The starting design was an antibody Fv directed at a cupin domain-containing protein from Campylobacter. No binding was measured, and every structure and effect described here came from a structure prediction model.

Target sequence: MEVGVKEYQKGDYEQKHHHKITTEITLIVRGRVKMNGVEYQKGDIIVIEPNEASDFEALEDTISVVVKMPCVLDDKYLGEAK

Starting design: VH: QVQLQESGPGLVAPSQSLSITCTVSGFSLSNYDVNWVRQPPGKGLEWLGMILSDLPPAYNSALKSRLSISKDNSKSQVFLKMNSLHTDDTARYYCARRFSRYLKYWGQGTTVTVSS VL: DIVLTQSPASLSASVGETVTITCRASGNINNELAWYQQKQGKSPQLLVYYADELLDGVPSRFSGSGSGTQYSLKINSLQPDDFGSYYCQHEDESITFGGGTKLEIK

The two are predicted to dock like this:
Amino acid sequence: MEVGVKEYQKGDYEQKHHHKITTEITLIVRGRVKMNGVEYQKGDIIVIEPNEASDFEALEDTISVVVKMPCVLDDKYLGEAK
Amino acid sequence: QVQLQESGPGLVAPSQSLSITCTVSGFSLSNYDVNWVRQPPGKGLEWLGMILSDLPPAYNSALKSRLSISKDNSKSQVFLKMNSLHTDDTARYYCARRFSRYLKYWGQGTTVTVSS
Amino acid sequence: DIVLTQSPASLSASVGETVTITCRASGNINNELAWYQQKQGKSPQLLVYYADELLDGVPSRFSGSGSGTQYSLKINSLQPDDFGSYYCQHEDESITFGGGTKLEIK
Repeated sequence: MEVGVKEYQKGDYEQKHHHKITTEITLIVRGRVKMNGVEYQKGDIIVIEPNEASDFEALEDTISVVVKMPCVLDDKYLGEAK
Repeated sequence: QVQLQESGPGLVAPSQSLSITCTVSGFSLSNYDVNWVRQPPGKGLEWLGMILSDLPPAYNSALKSRLSISKDNSKSQVFLKMNSLHTDDTARYYCARRFSRYLKYWGQGTTVTVSS
Repeated sequence: DIVLTQSPASLSASVGETVTITCRASGNINNELAWYQQKQGKSPQLLVYYADELLDGVPSRFSGSGSGTQYSLKINSLQPDDFGSYYCQHEDESITFGGGTKLEIK
């Protein structure tokens, strides 16, 4: 399991990607974001399953906590799963 | 202050290779993608590709066989290489960084002329 | 791949006029469209993102609109500084630009 705290400025963007093994769980601690065209705010938890693609945009200054379960090296791939 | 600056060869002969360096400041290449865009004289903008912060480069499919994008995070430099140049590759070449999905921060561009 | 078609390709107008430039996408892009201004000899400058959101510092006489596959940039009360070329842009996994619209002084 891996846990990270991330800080973003308004307009920061993470390109659409997917994992093949890891479940990615994102908690919005402060701010507002858009993931897969949906807006989320403080207190929201977003679960991205293996082979589910996601992007991430900070709509304002944002702090998030990201949990990756399990922690797998080199399990990040650009775009949609095929 | 986010800044990008291109440096290229100016004049290159046909069939040779083009190498352009984009030097960045005010942000880390480990955290942000950098895009390459060109503009032939009197024509529109053409996206060439991007180098992602933590993934392999993506390329314009029409040019992919001739393009290579790489970077050196410690030097804050992104490199564009294009092989097998044609006179049609004469253009102003830009590097740019995004705000959201959109290119907010641009270098001034560097002109490359492909001529014998 | 999305193709963006701009019209008109060129446009002449006088200072003080209102003009509209259009961008048509080959498929639904869900308002994920930007507009850029490029003055002669300069780098492109982002004006509008998400179809209708003005970047900070862009004059309010610029406005974007549209949805689905049809988008427009409107410039009210043209100023001398507004003449140049305009491009629309979309990104999915790759970036696509429209062909551009050259706005010239009449």

Residues are numbered sequentially along each chain, not by an antibody convention, and binder residues are marked VH or VL.

The Fv sat across target strands and their adjoining loops, with CDR-H3 at the centre. VH Phe99 rested on target Gly11, while VH Ser100 hydrogen-bonded to Gly11 backbone to backbone and also to target Glu57. VH Arg98 and VH Arg101 both lay against target Tyr13. The former hydrogen-bonded to target Gln15, and the latter hydrogen-bonded to Tyr13 and formed a salt bridge with target Asp55. Nearby, VH Tyr32 and VL Tyr50 hydrogen-bonded to target Asp12 and Glu57, respectively.

In CDR-H2, VH Leu52 touched target Gln15 and Leu78, VH Asp54 formed a salt bridge with target Lys76, and VH Leu55 covered target Lys76, Tyr77 and Leu78. VL Glu93 met the same loop at Gly79. This design was the first reference, and a candidate replaced the reference only by outranking it.

## Candidate 1: VH position 32 and VL position 50

VH Tyr32Trp/VL Tyr50Trp ranked far worse than the reference. Each tyrosine had lain against a target acid, Asp12 or Glu57, and hydrogen-bonded to it. The candidate could not be placed confidently on the target. Tryptophan is bulkier and lacks the hydroxyl, which may have spoiled either pairing, but the two effects could not be separated.

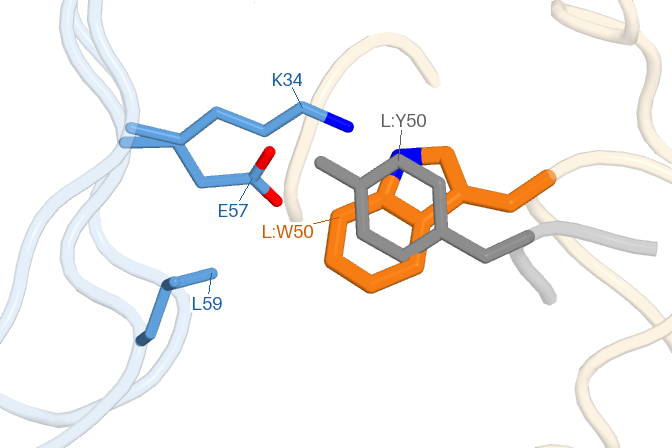
VL Tyr50Trp near target Lys34, Glu57 and Leu59, with the old side chain in gray, the new one in orange and target residues in blue. Dashes in these pictures mark polar contacts in a single prediction; the text counts only contacts that most of the models share.

## Candidate 2: VH position 99

VH Phe99Ile was predicted to weaken binding greatly. The phenylalanine had rested on target Gly11, and with isoleucine no reliable complex emerged. Glycine leaves its backbone exposed, and a flat ring probably covers such a surface better than a branched side chain.

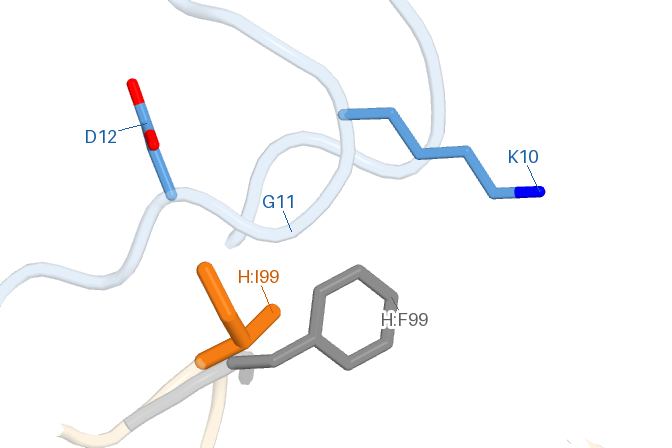
VH Phe99Ile laid onto the earlier design's pose, with target Lys10, Gly11 and Asp12.

## Candidate 3: VL position 49

VL Tyr49Trp was a poorer predicted binder. This framework tyrosine had made no consistent target contact, yet the mutation left the binding pose uncertain. No direct contact accounted for the result, though the larger ring may have disturbed the adjacent VL Tyr50.

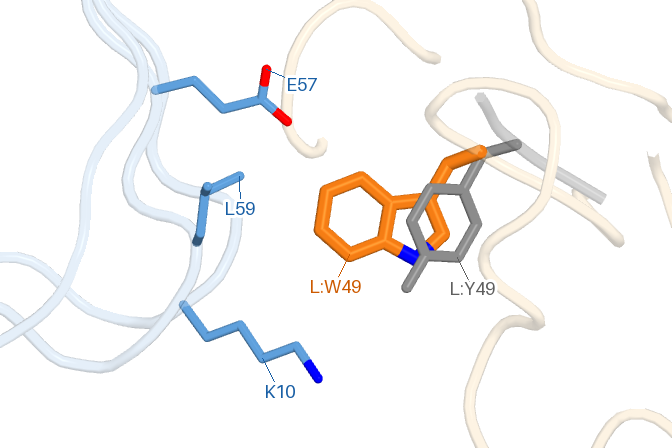
VL Tyr49Trp with target Lys10, Glu57 and Leu59.

## Candidate 4: VH positions 52 and 99

VH Leu52Phe/Phe99Tyr ranked better and became the reference. Both positions kept their partners, with VH Phe52 against target Gln15 and Leu78, and VH Tyr99 against target Gly11. The larger side chain at 52 may have filled its space more completely, while tyrosine preserved the flat ring at 99. Neither mutation was tested alone, so the gain belonged to the pair.

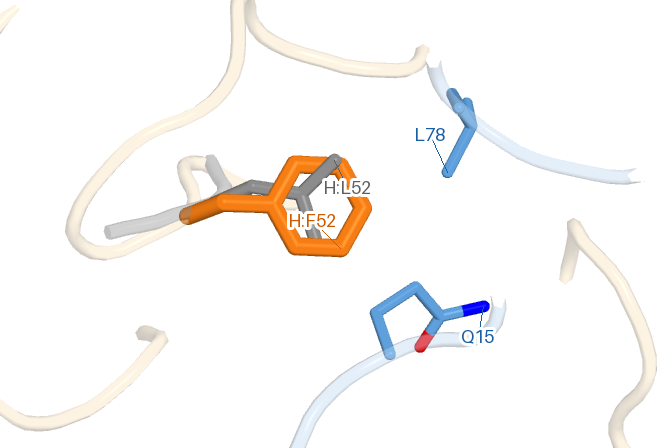
VH Leu52Phe with target Gln15 and Leu78.

## Candidate 5: VH position 52

VH Phe52Val was predicted to diminish binding. Valine only grazed target Gln15 and Leu78, where the ring had made full contact. VH Met50 came against Gln15, but VH Asp54 lost its packing and salt bridge with target Lys76, and VH Leu55 lost target Tyr77. The short side chain apparently left CDR-H2 less well seated.

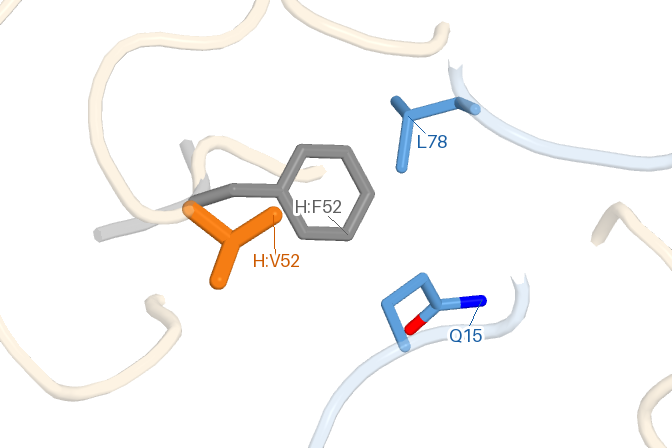
VH Phe52Val with target Gln15 and Leu78.

## Candidate 6: VH position 58

With VH Ala58Gly, the design ranked far worse. Alanine and glycine alike only brushed target Leu78, but their neighbours changed. VH Phe52 left Leu78 and gained target Glu14, VH Met50 met target Gln15, and VH Asp54 no longer packed against target Lys76. Removing the methyl group may have loosened CDR-H2, which would suggest a mainly structural role for the alanine.

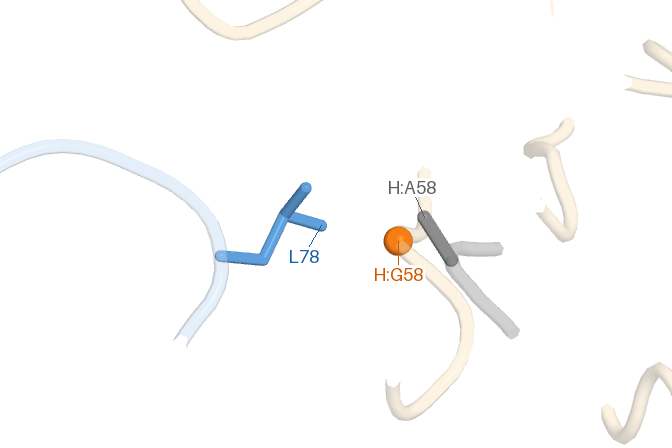
VH Ala58Gly with target Leu78.

## Candidate 7: VL position 93

VL Glu93Arg was a much poorer predicted binder. In the reference, the glutamate lay against target Gly79 and hydrogen-bonded to the backbone of target Glu80. Arginine lost both contacts and made only a glancing one with target Gln15. A carboxylate can accept a hydrogen bond from a backbone amide, whereas the arginine side chain cannot, which may explain the loss.

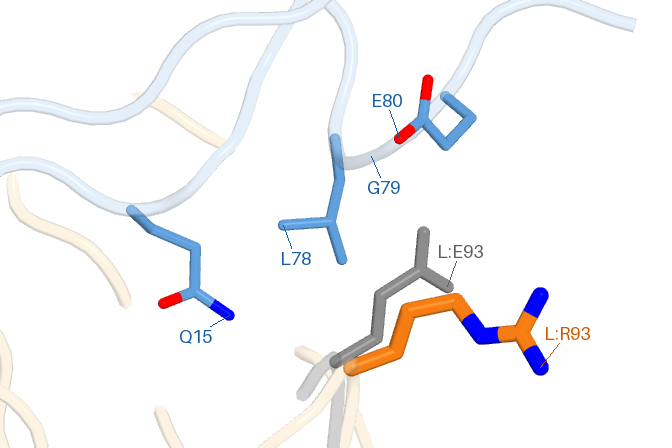
VL Glu93Arg with target Gln15, Leu78, Gly79 and Glu80.

## Candidate 8: VH position 52

VH Phe52Met ranked worse than the reference. Methionine still reached target Gln15 and Leu78, and VH Met50 gained contact with Gln15, so lost contacts did not explain the decline. Together with the valine result, this suggested that a broad, rigid ring suited the site better than a small or flexible side chain.

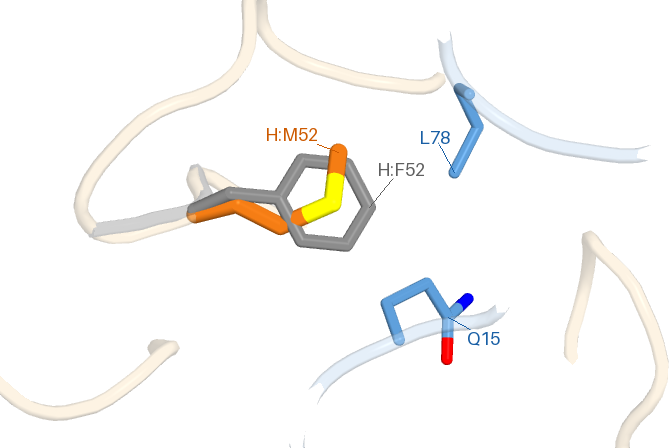
VH Phe52Met with target Gln15 and Leu78.

## Candidate 9: VH position 32

VH Tyr32Phe was predicted to weaken binding sharply. The ring remained against target Asp12, but the hydrogen bond disappeared. Because only the hydroxyl had been removed, the result pointed to that bond as important. A carboxylate covered by a nonpolar ring gives up contact with water and receives little in return.

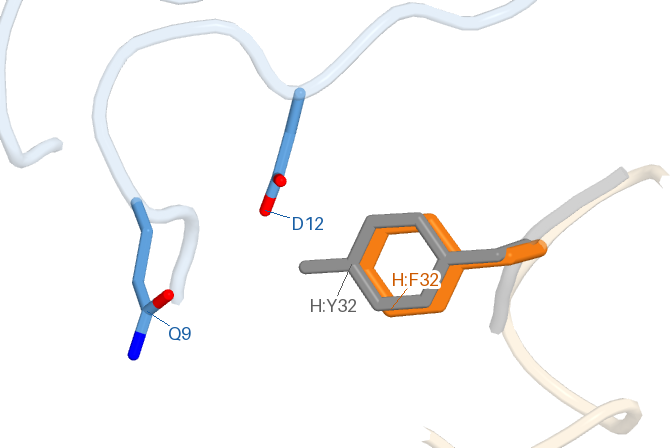
VH Tyr32Phe with target Gln9 and Asp12.

## Candidate 10: VH position 100

VH Ser100Gly ranked far worse. Serine had hydrogen-bonded to target Glu57 and to the backbone of target Gly11, and its replacement yielded no dependable pose. Glycine can still form backbone hydrogen bonds, so the likelier causes were the missing hydroxyl and greater flexibility in CDR-H3.

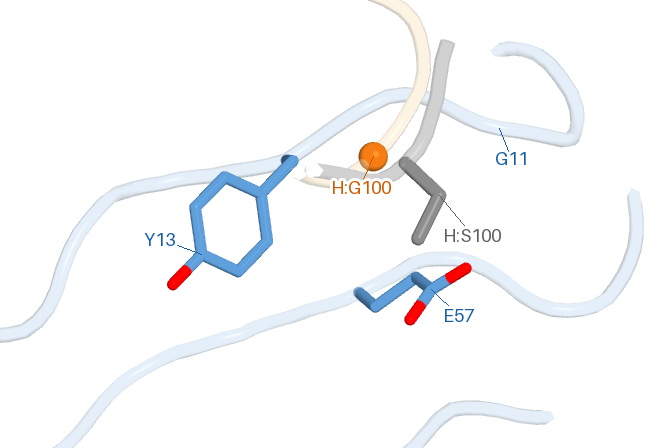
VH Ser100Gly with target Gly11, Tyr13 and Glu57.

## Candidate 11: VL position 32

VL Glu32Val was predicted to boost binding and was carried into the new reference. Neither residue made lasting contact with the target, but a salt bridge appeared between VL Asp92 and target Lys16. The benefit therefore seemed indirect. Removing a nearby negative charge may have let VL Asp92 reposition, or reduced repulsion from a target surface bearing several acids.

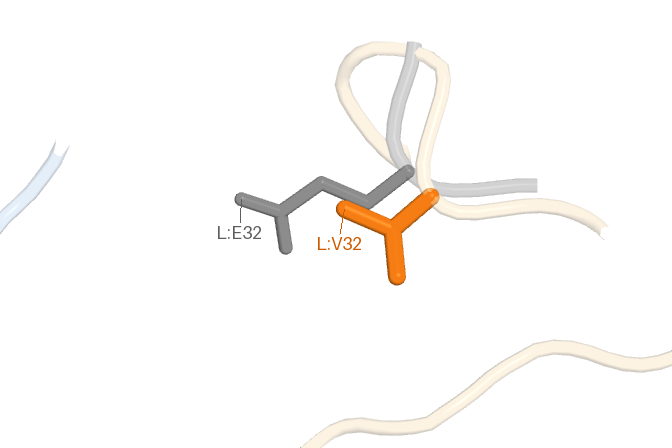
Close-up of VL Glu32Val, with no target residue near enough to be drawn.

## Candidate 12: VH position 99

VH Tyr99Lys made a far poorer predicted binder. In the reference, the tyrosine covered target Lys10 and Gly11, whereas the lysine variant could not be positioned with confidence. As with isoleucine, the flat ring was gone, and a positive charge beside target Lys10 may have added to the cost.

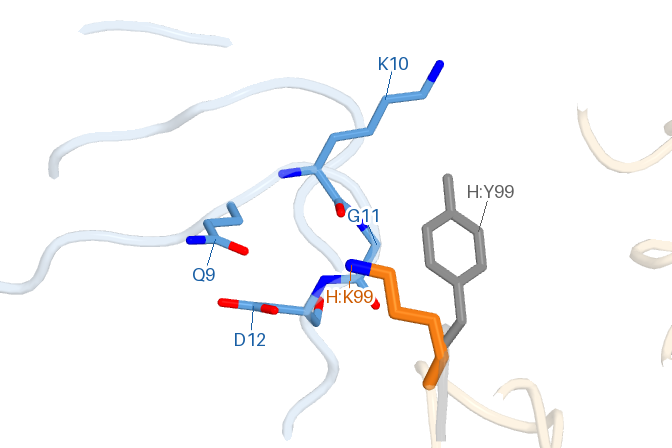
VH Tyr99Lys laid onto the earlier design's pose, with target Gln9, Lys10, Gly11 and Asp12.

## Candidate 13: VH position 102

VH Tyr102Phe was predicted to strengthen binding, and the candidate became the reference. Neither ring engaged the target consistently, and the only contact change was the loss of a hydrogen bond between VL Glu91 and target Gln15. The contacts thus left the gain unexplained, although an effect on CDR-H3 packing within the Fv was possible.

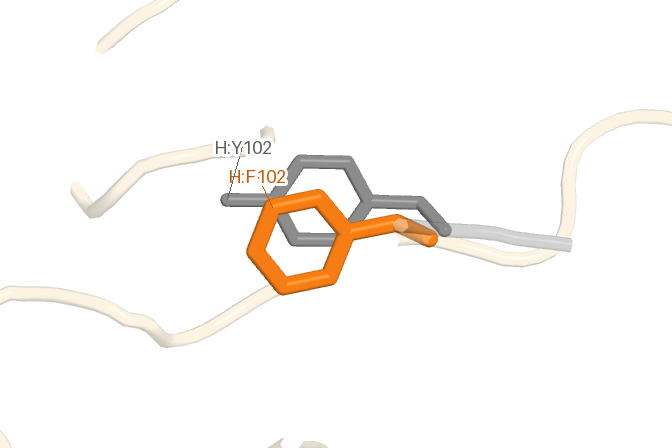
Close-up of VH Tyr102Phe, with no target residue near enough to be drawn.

## Candidate 14: VH positions 99 and 100

VH Tyr99Asn/Ser100His ranked far worse. The mutations removed the ring over target Gly11 and put a bulkier residue where serine had bonded to Gly11 and target Glu57. No trustworthy pose resulted. Both positions had already proved sensitive, so either change could have been responsible.

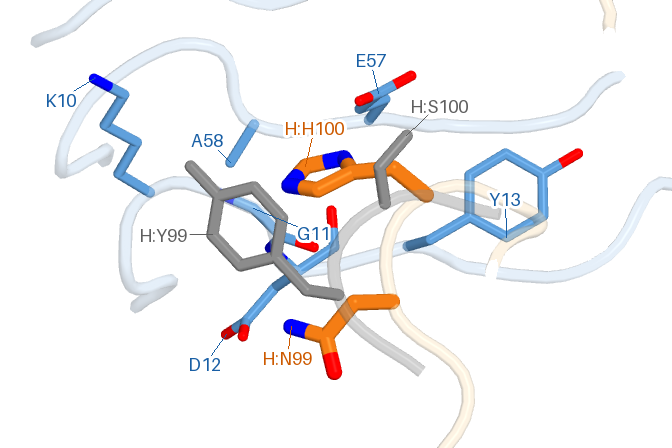
VH Tyr99Asn/Ser100His laid onto the earlier design's pose, with target Lys10, Gly11, Asp12, Tyr13, Glu57 and Ala58.

## Candidate 15: VH position 55

VH Leu55Tyr was predicted to diminish binding greatly. Tyrosine kept leucine's contacts with target Lys76 and Leu78 and added hydrogen bonds to target Glu14 and Lys76, but it lost target Tyr77. Meanwhile, VH Phe52 shifted from Leu78 to Glu14, and VH Asp54 lost both its packing and its salt bridge with Lys76. The new hydrogen bonds apparently could not compensate for the disturbance to CDR-H2.

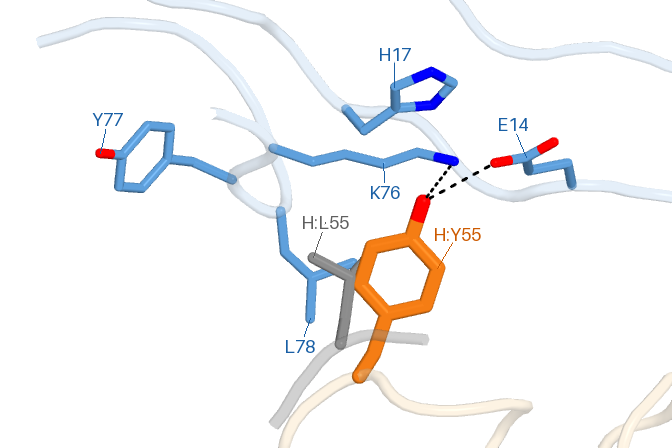
VH Leu55Tyr with target Glu14, His17, Lys76, Tyr77 and Leu78.

## Candidate 16: VL position 91

VL Glu91Asp ranked about the same and was not retained. Glutamate had only skimmed target Gln15, and the shorter aspartate had no regular target partner. That marginal contact seemed to contribute little.

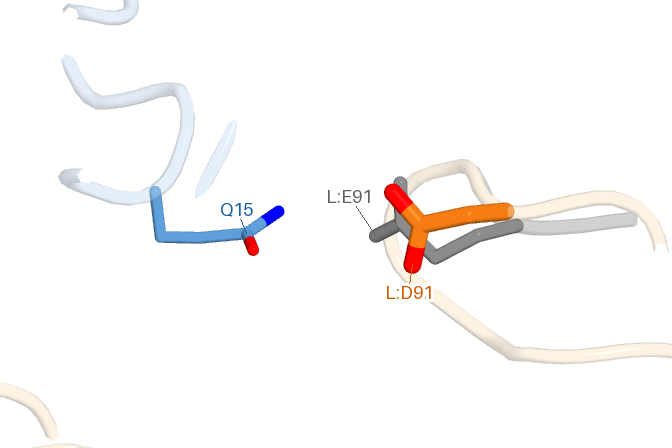
VL Glu91Asp with target Gln15.

## Candidate 17: VH position 55

VH Leu55Ile was a poorer predicted binder. Isoleucine retained target Lys76, Tyr77 and Leu78 and added target His17, while VH Met50 touched target Gln15 and VL Glu91 hydrogen-bonded to it. As with tyrosine, however, VH Phe52 exchanged target Leu78 for Glu14, and VH Asp54 parted from Lys76. Leucine's particular shape appeared to let its neighbours keep their partners, which mattered more than the added contacts.

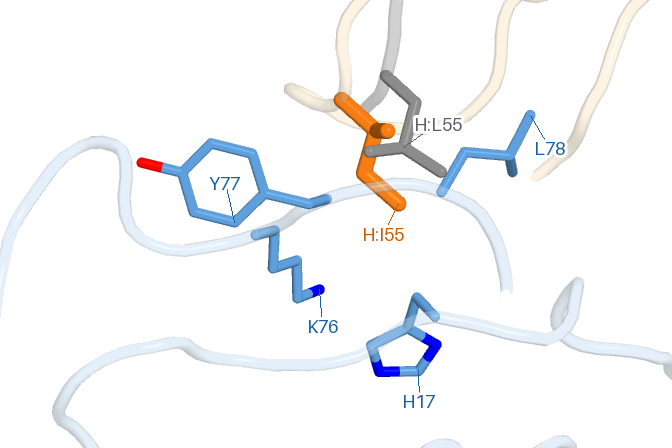
VH Leu55Ile with target His17, Lys76, Tyr77 and Leu78.

## Final design

The best design was candidate 13, which carried VH Leu52Phe/Phe99Tyr/Tyr102Phe and VL Glu32Val. It ranked far better than the start, and its interface was predicted with confidence. Most starting contacts persisted, although VH Arg101 no longer showed its salt bridge to target Asp55, and VL Glu93 now rested against target Leu78.

Final sequences: VH: QVQLQESGPGLVAPSQSLSITCTVSGFSLSNYDVNWVRQPPGKGLEWLGMIFSDLPPAYNSALKSRLSISKDNSKSQVFLKMNSLHTDDTARYYCARRYSRFLKYWGQGTTVTVSS VL: DIVLTQSPASLSASVGETVTITCRASGNINNVLAWYQQKQGKSPQLLVYYADELLDGVPSRFSGSGSGTQYSLKINSLQPDDFGSYYCQHEDESITFGGGTKLEIK

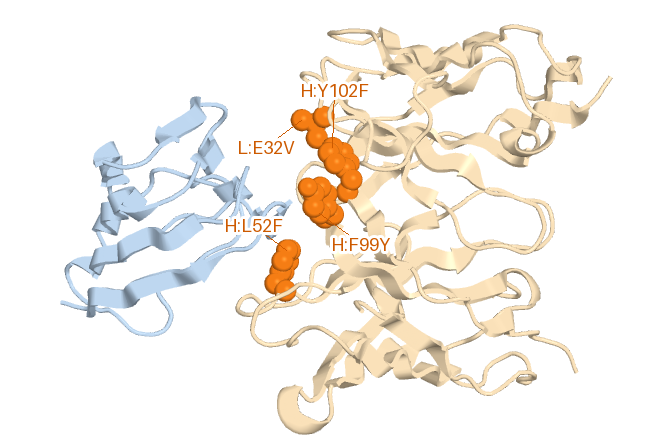
The whole final complex, with the target in pale blue, the binder in pale orange and side chains that differ from the start as orange spheres.

## What the predictions favored

Along the target strands, the predictions favored an aromatic ring at VH 99 over Gly11, a tyrosine hydroxyl at VH 32 for Asp12, and serine at VH 100 to link Gly11 and Glu57. VL Tyr50 also bonded to Glu57, and VH Arg98 and Arg101 held target Tyr13, though none of these was varied alone.

Around target Lys76 to Glu80, they favored phenylalanine at VH 52, leucine at VH 55 and alanine at VH 58, with VH Asp54 paired to Lys76 and glutamate rather than arginine at VL 93. Away from direct contact, valine at VL 32 and phenylalanine at VH 102 were preferred.

They disfavored nonaromatic residues at VH 99, glycine at VH 58 or 100, loss of the hydroxyls facing target acids, and the tryptophan mutations tried. They also disfavored new contacts gained at the expense of the fit of CDR-H2 against target Lys76 and Leu78.